Minibinder mutations against a bacterial DUF2203 protein

An arginine projects from a helix of the target, a bacterial DUF2203 domain-containing protein, at a site that mixes charged and aliphatic side chains beside a long loop.

Target sequence: MRLFTVEEARAVLRTLLPEIGRMVAAARRAEQLERRIVAAARTAAKNGHMRDRIPPQDEAGPGELEELRSVLQASLRTIAAAGVEVKDLRRGLVDFPAERAGEVVYLCYEYGEPDIQSWHPADTGYAGRRPLSEF

Starting minibinder, 93 residues: MQPLIFIFFMLLDSEEVRELVKKIRNAKDEKERIELMSELIRLIARGMKKNNYPISPENVLDVLYLFNVFSPMSKKELYDLAKKEIEKFKKER

Predicted structure:
């Protein structure tokens, strides 16, 4: 497991921002398609027309989900190869492993924030988020 | 807990799952298709367990809808199949 200093994490974040942005966009589109596909199938099932519930081509079908999966897979590989952990795909919440007082902690970033400005202990996760002034 | 779409994508990363989906789509016999669907349901349940996602017939059905490989089964038939396979899955170690 790679351990980052604050400066290393910020430098790597700058490099990864385009990948994180692509990940977020693909994840949000995939969830939108998921909701439409599931809703259509649930409606058809209620009406007894299970076989006819393939979404119209103009609403994007299984092919688009496969393409979005490919984009997400590539983005996640790139982010993971840098030693960064993705905690929430849609929000673009990522953690950089770091060390504080001899313990593993996480410098955290959510897509849209100006930079890494917080950290959290391993046992609390994002909910235990604290400002870098306490790092 | 991971979102449902993440469970679906992780399942698609498996060659075993992708090959199973192809077999289901090409199955010529209804009995064979049902047996392959039962296998897919078990793989779905395994993926849900690995990711601490609630295993239920409703959640399994949502993933089956995403695979778009359900046969012309009624909702009740599909639900009963999922329920049966989930019960078997929970009894296995």

All structures and effects on binding are computed predictions, not measurements.

At the start, binder helix 1 sets Ile5 and Phe9 against target Ala30, and binder Asp13 forms a salt bridge with that arginine, Arg69. On helix 4, Tyr65 and Leu66 cover target Val38, while Asp62 pairs with target Arg42. The binder loop that follows meets the target loop around Met50. Mutations are all in the binder, each made on the best design so far, the parent sequence.

The K75T mutant is expected to bind about as avidly as the parent sequence and is not kept. The shorter threonine on helix 5 only grazes target Ala45, where lysine packs, while binder Asn68 gains contact with target Ile54.

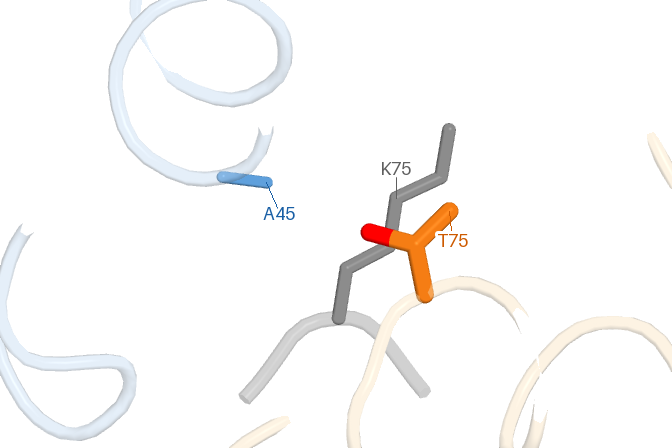
K75T near target Ala45, with the old side chain gray, the new one orange and target residues blue. Here and below, any dashes link polar atoms that lie close in one sampled model; the discussion ignores those that don't recur across predictions.

Against the parent sequence, N68L ranks lower for predicted binding. The loop asparagine has no steady target contact, and the mutant cannot be placed reliably, so contacts do not explain the drop.

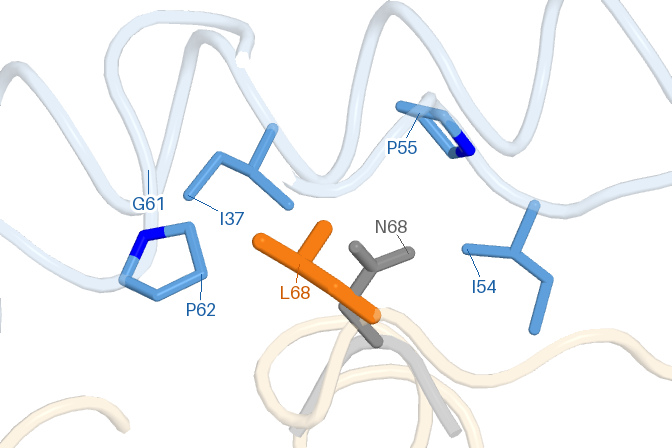
N68L with target Ile37, Ile54, Pro55 and Pro62.

Per the model, K50E probably leaves affinity about the same, and it is not kept. Neither charge at this helix 3 position engages the target.

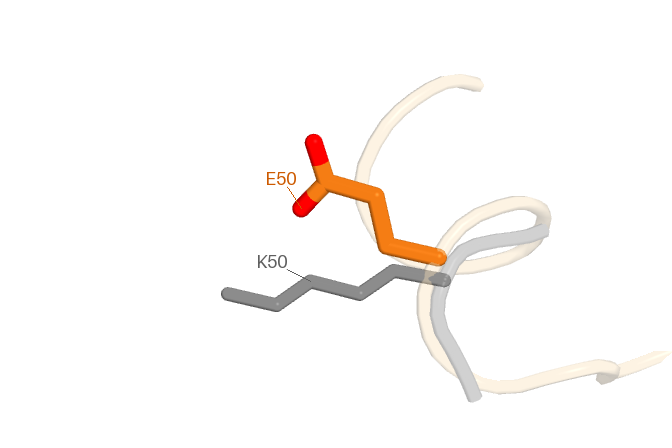
K50E, with no target residue close enough to draw.

With F70V, the binder is predicted to bind far more avidly, and this mutant becomes the parent sequence. In the binder loop, phenylalanine lies against target Met50 and Arg53, whereas valine rests on Ile54. The pose shifts, adding backbone hydrogen bonds from binder Tyr65 to target Gln57 and binder Pro72 to target Arg53, but losing one from binder Ile5 to target Glu34. A compact hydrophobic side chain may let the two loops fit together better.

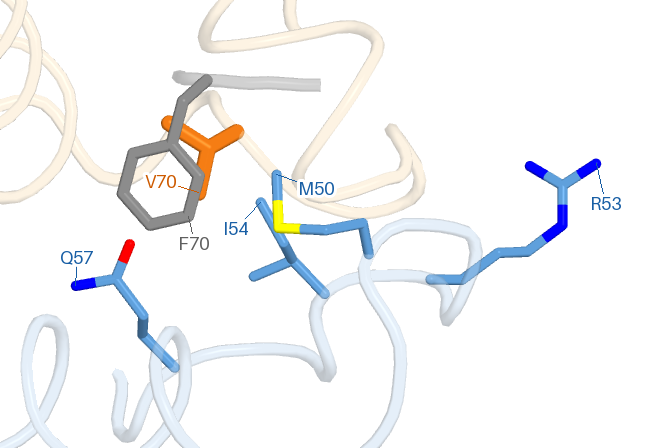
F70V with target Met50, Arg53, Ile54 and Gln57.

Benchmarked against that new parent sequence, V70K ranks far lower for predicted binding. Lysine lies against target Arg53 instead of Ile54, and the shifted binder loses contacts with target Gln57. A long, positive side chain is plausibly a poor match for both the isoleucine and the arginine.

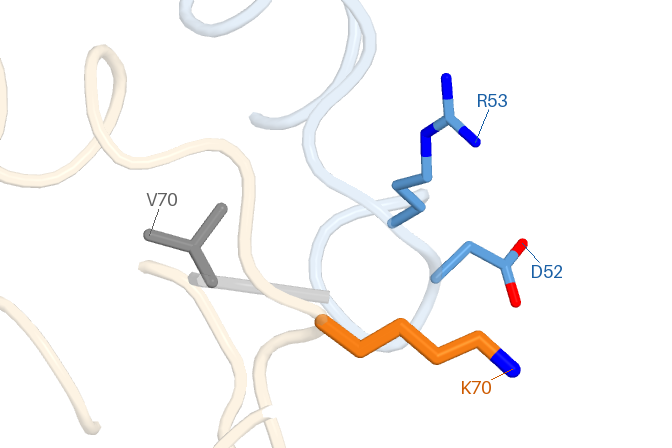
V70K with target Asp52 and Arg53, the old binder laid onto the new pose.

M73V probably lowers affinity sharply, according to the model. Binder Met73, in the loop, shares a main-chain hydrogen bond with target Ile54. Valine makes no lasting contact, the pose moves, and binder Val70 also leaves Ile54. Branching close to the backbone may disfavor the loop shape that this bond needs.

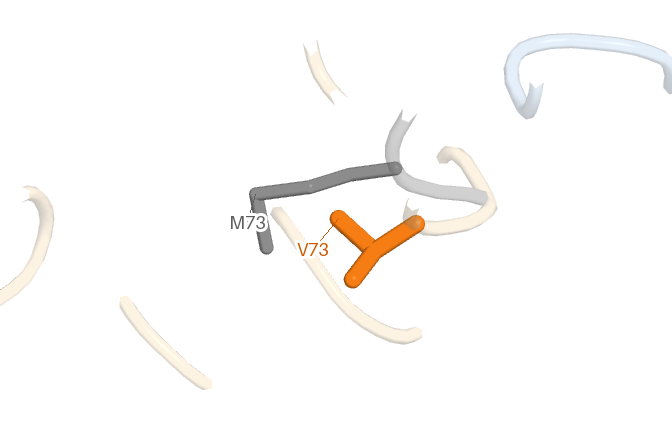
M73V, the old binder laid onto the new pose, with no target residue close enough to draw.

The I5V mutant is expected to bind more avidly and is carried forward. Valine on helix 1 keeps isoleucine's contacts with target Ala30, Glu31 and Glu34 but gives up Leu65. Binder Pro3 now reaches target Glu31, though binder Lys75 loses hydrogen bonds to the target backbone. The smaller side chain may help the start of the helix settle.

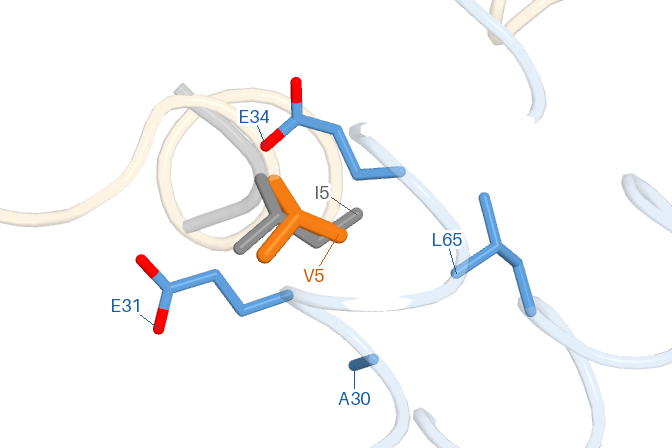
I5V with target Ala30, Glu31, Glu34 and Leu65.

V5K/D62E/S71Y/P72Q ranks far below the parent sequence for predicted binding, and its placement is uncertain. It puts a charge at the packed position 5, lengthens the partner of target Arg42, and replaces the loop serine and proline that bond to target Ile54 and Arg53, respectively. Any of these could contribute.

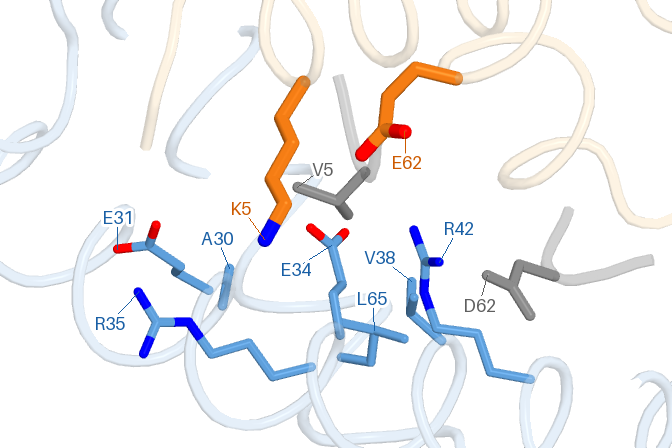
V5K and D62E with target Ala30, Glu34, Val38 and Arg42.

In the model, R18Q/I44V/N68V/M73V probably lowers affinity. Gln18 on binder helix 2 removes a positive charge near target Arg69, and position 44 on helix 3 stays out of contact. Binder residue 68 trades target Gln57 and Pro62 for Pro55, and residue 73 again loses its bond to target Ile54 as the pose shifts. M73V is a likely contributor, given its earlier result alone.

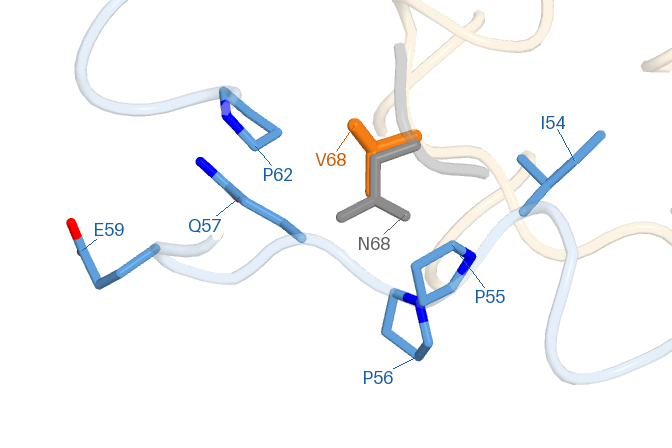
N68V with target Pro55, Gln57, Glu59 and Pro62.

The binder with F8A/R25K/N52K/K75T is predicted to bind more avidly and becomes the parent sequence. Ala8 on helix 1 gives up phenylalanine's contact with target Leu65, Lys25 on helix 2 brushes target Glu59, and loop position 52 remains out of contact. Thr75 trades target Ala45 for packing and a main-chain hydrogen bond with Met50. Binder Ser74 also bonds to the Met50 backbone, binder Asn68 bonds to target Glu59, and binder Phe9 reaches target Leu68. K75T alone makes little difference in the starting design, so no single mutation can take the credit.

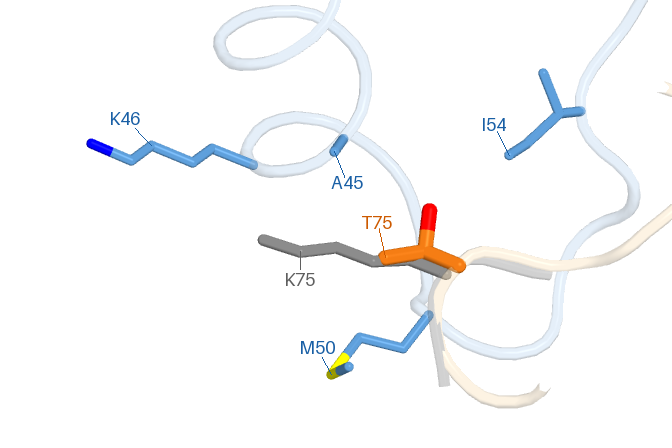
K75T with target Ala45, Lys46, Met50 and Ile54.

Compared with this parent sequence, E39K ranks about equally for predicted binding and is not kept. As with K50E, the charge reversal falls on helix 3 and makes no steady target contact.

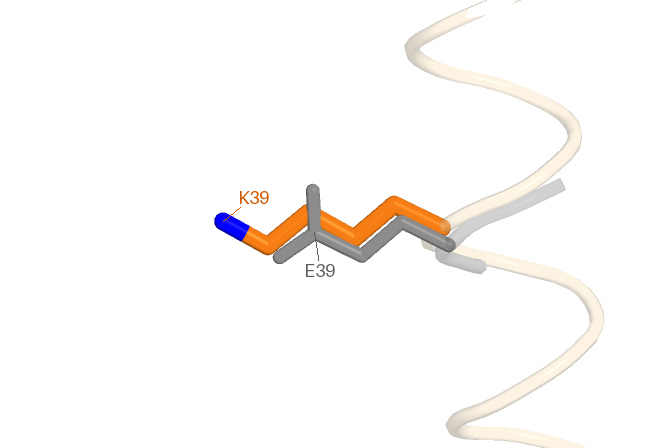
E39K, with no target residue near enough to show.

Per the model, V5I/E58K/L66M/K76R probably lowers affinity greatly, leaving no dependable pose. In the parent sequence, Leu66 fits among target Glu34, Ile37, Val38 and Leu65, Glu58 on helix 4 grazes target Arg42, and Lys76 on helix 5 bonds to target Met50. Undoing I5V, reshaping residue 66 or adding positive charge near Arg42 could each hurt.

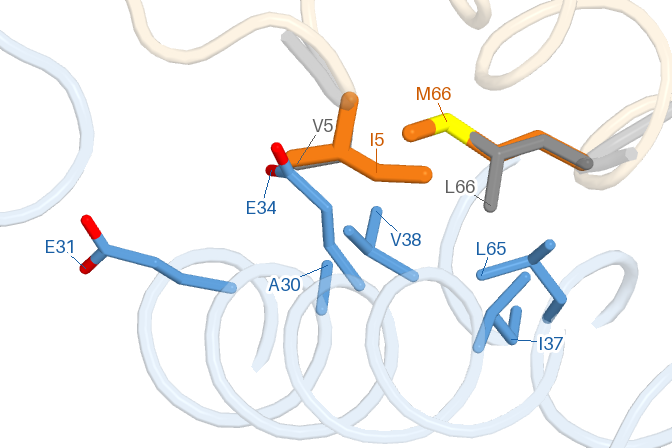
V5I and L66M with target Ala30, Glu34, Ile37, Val38 and Leu65.

The L12I mutant is expected to bind far less avidly. Both isomers on helix 1 lie against target Arg69, but binder Phe9 loses target Leu68 and binder Asn68 loses target Gln57. The different branching may disturb the helix, though the contacts hardly explain so large a drop.

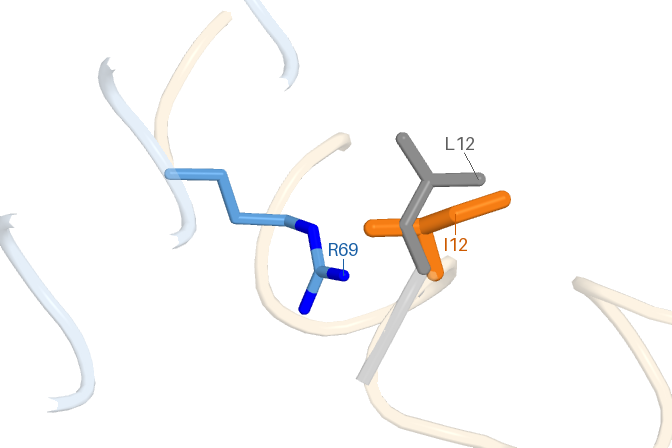
L12I beside target Arg69.

Set against the parent sequence, S71G ranks far lower for predicted binding. Glycine lacks the hydroxyl that bonds to the backbone of target Ile54. Hydrogen bonds from binder Asn68, Met73 and Thr75 to the target loop also disappear, suggesting that serine holds this whole stretch in register.

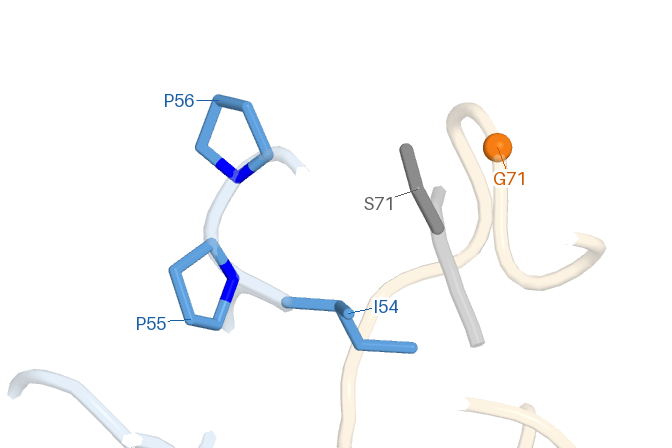
S71G with target Ile54, Pro55 and Pro56.

The model indicates that V5L/F9V/P72E/K76A probably cuts affinity steeply, and it cannot place the mutant with confidence. Binder Phe9 spans target Ala30, Leu65, Leu68, Arg69 and Leu72, a surface that valine is likely too small to cover. However, the mutant also enlarges residue 5, adds a loop charge and removes the lysine lying on target Met50 and Arg51, so the cause is unresolved.

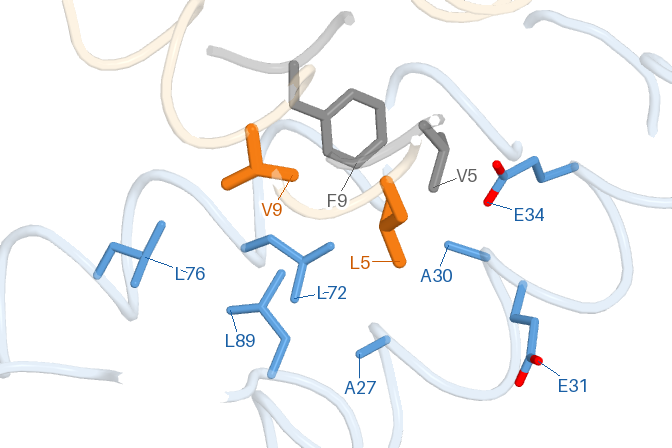
F9V and V5L with target Ala27, Ala30, Glu34 and Leu72.

With L61F, the binder is predicted to bind far less avidly. Leucine on helix 4 has no steady target contact, while phenylalanine reaches target Ala41 and Ile54. Binder Leu66 loses target Val38, and binder Asn68 and Ser74 lose hydrogen bonds to the target loop. The ring seems to gain its contacts by displacing others.

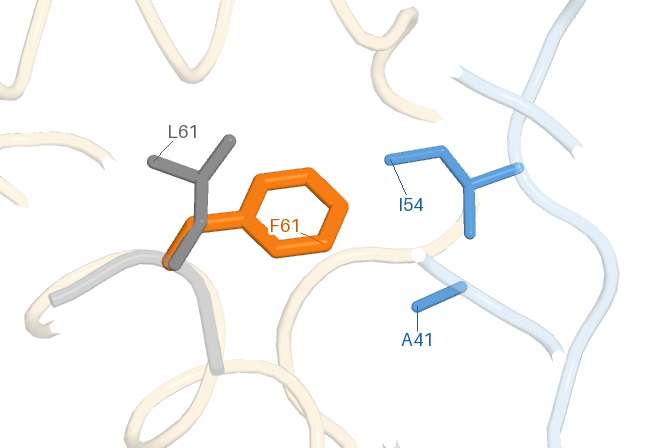
L61F with target Ala41 and Ile54.

P3R/D13H/V70Q/S74E ranks far below the parent sequence for predicted binding, with no reliable placement. It replaces the proline on target Glu31, the aspartate paired with target Arg69, the valine on target Ile54 and the serine bonded to target Met50. Losing the salt bridge or making position 70 polar may matter, but neither is isolated here.

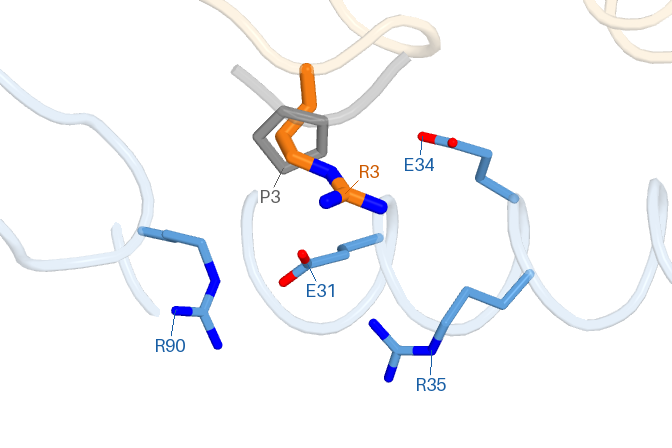
P3R with target Glu31, Glu34, Arg35 and Arg90.

The best design overall carries I5V/F8A/R25K/N52K/F70V/K75T. It ranks far above the start for predicted binding, and its interface is modelled with confidence.

Final sequence: MQPLVFIAFMLLDSEEVRELVKKIKNAKDEKERIELMSELIRLIARGMKKNKYPISPENVLDVLYLFNVVSPMSTKELYDLAKKEIEKFKKER

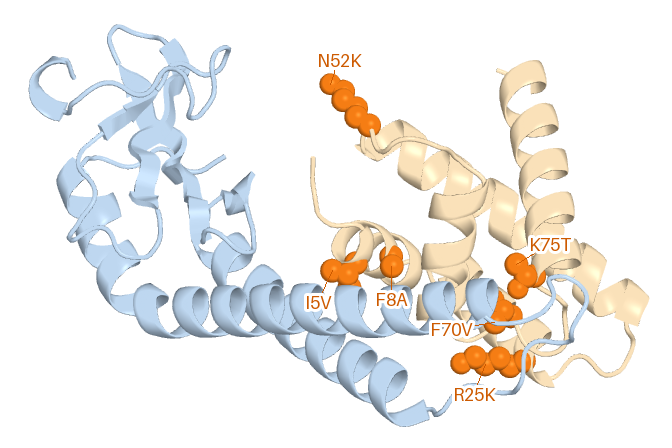
The final complex, with the target pale blue, the binder pale orange and side chains that differ from the start as orange spheres.

On the target's helices, the predictions favor closely fitted hydrophobic side chains: valine at binder position 5 and leucine at 12, alongside the retained Phe9 and Leu66. Binder Asp13 and Asp62 supply acidic partners for target Arg69 and Arg42, though they, like Phe9 and Leu66, are never varied alone.

Along the target loop from Met50 to Glu59, the predictions favor a small hydrophobic residue at binder position 70, hydrogen-bonding side chains at Asn68 and Ser71, and main-chain pairing through Met73, Thr75 and Lys76. They argue against phenylalanine or lysine at 70, leucine at 68, glycine at 71, branching next to the backbone at 12 or 73, and an aromatic ring at 61.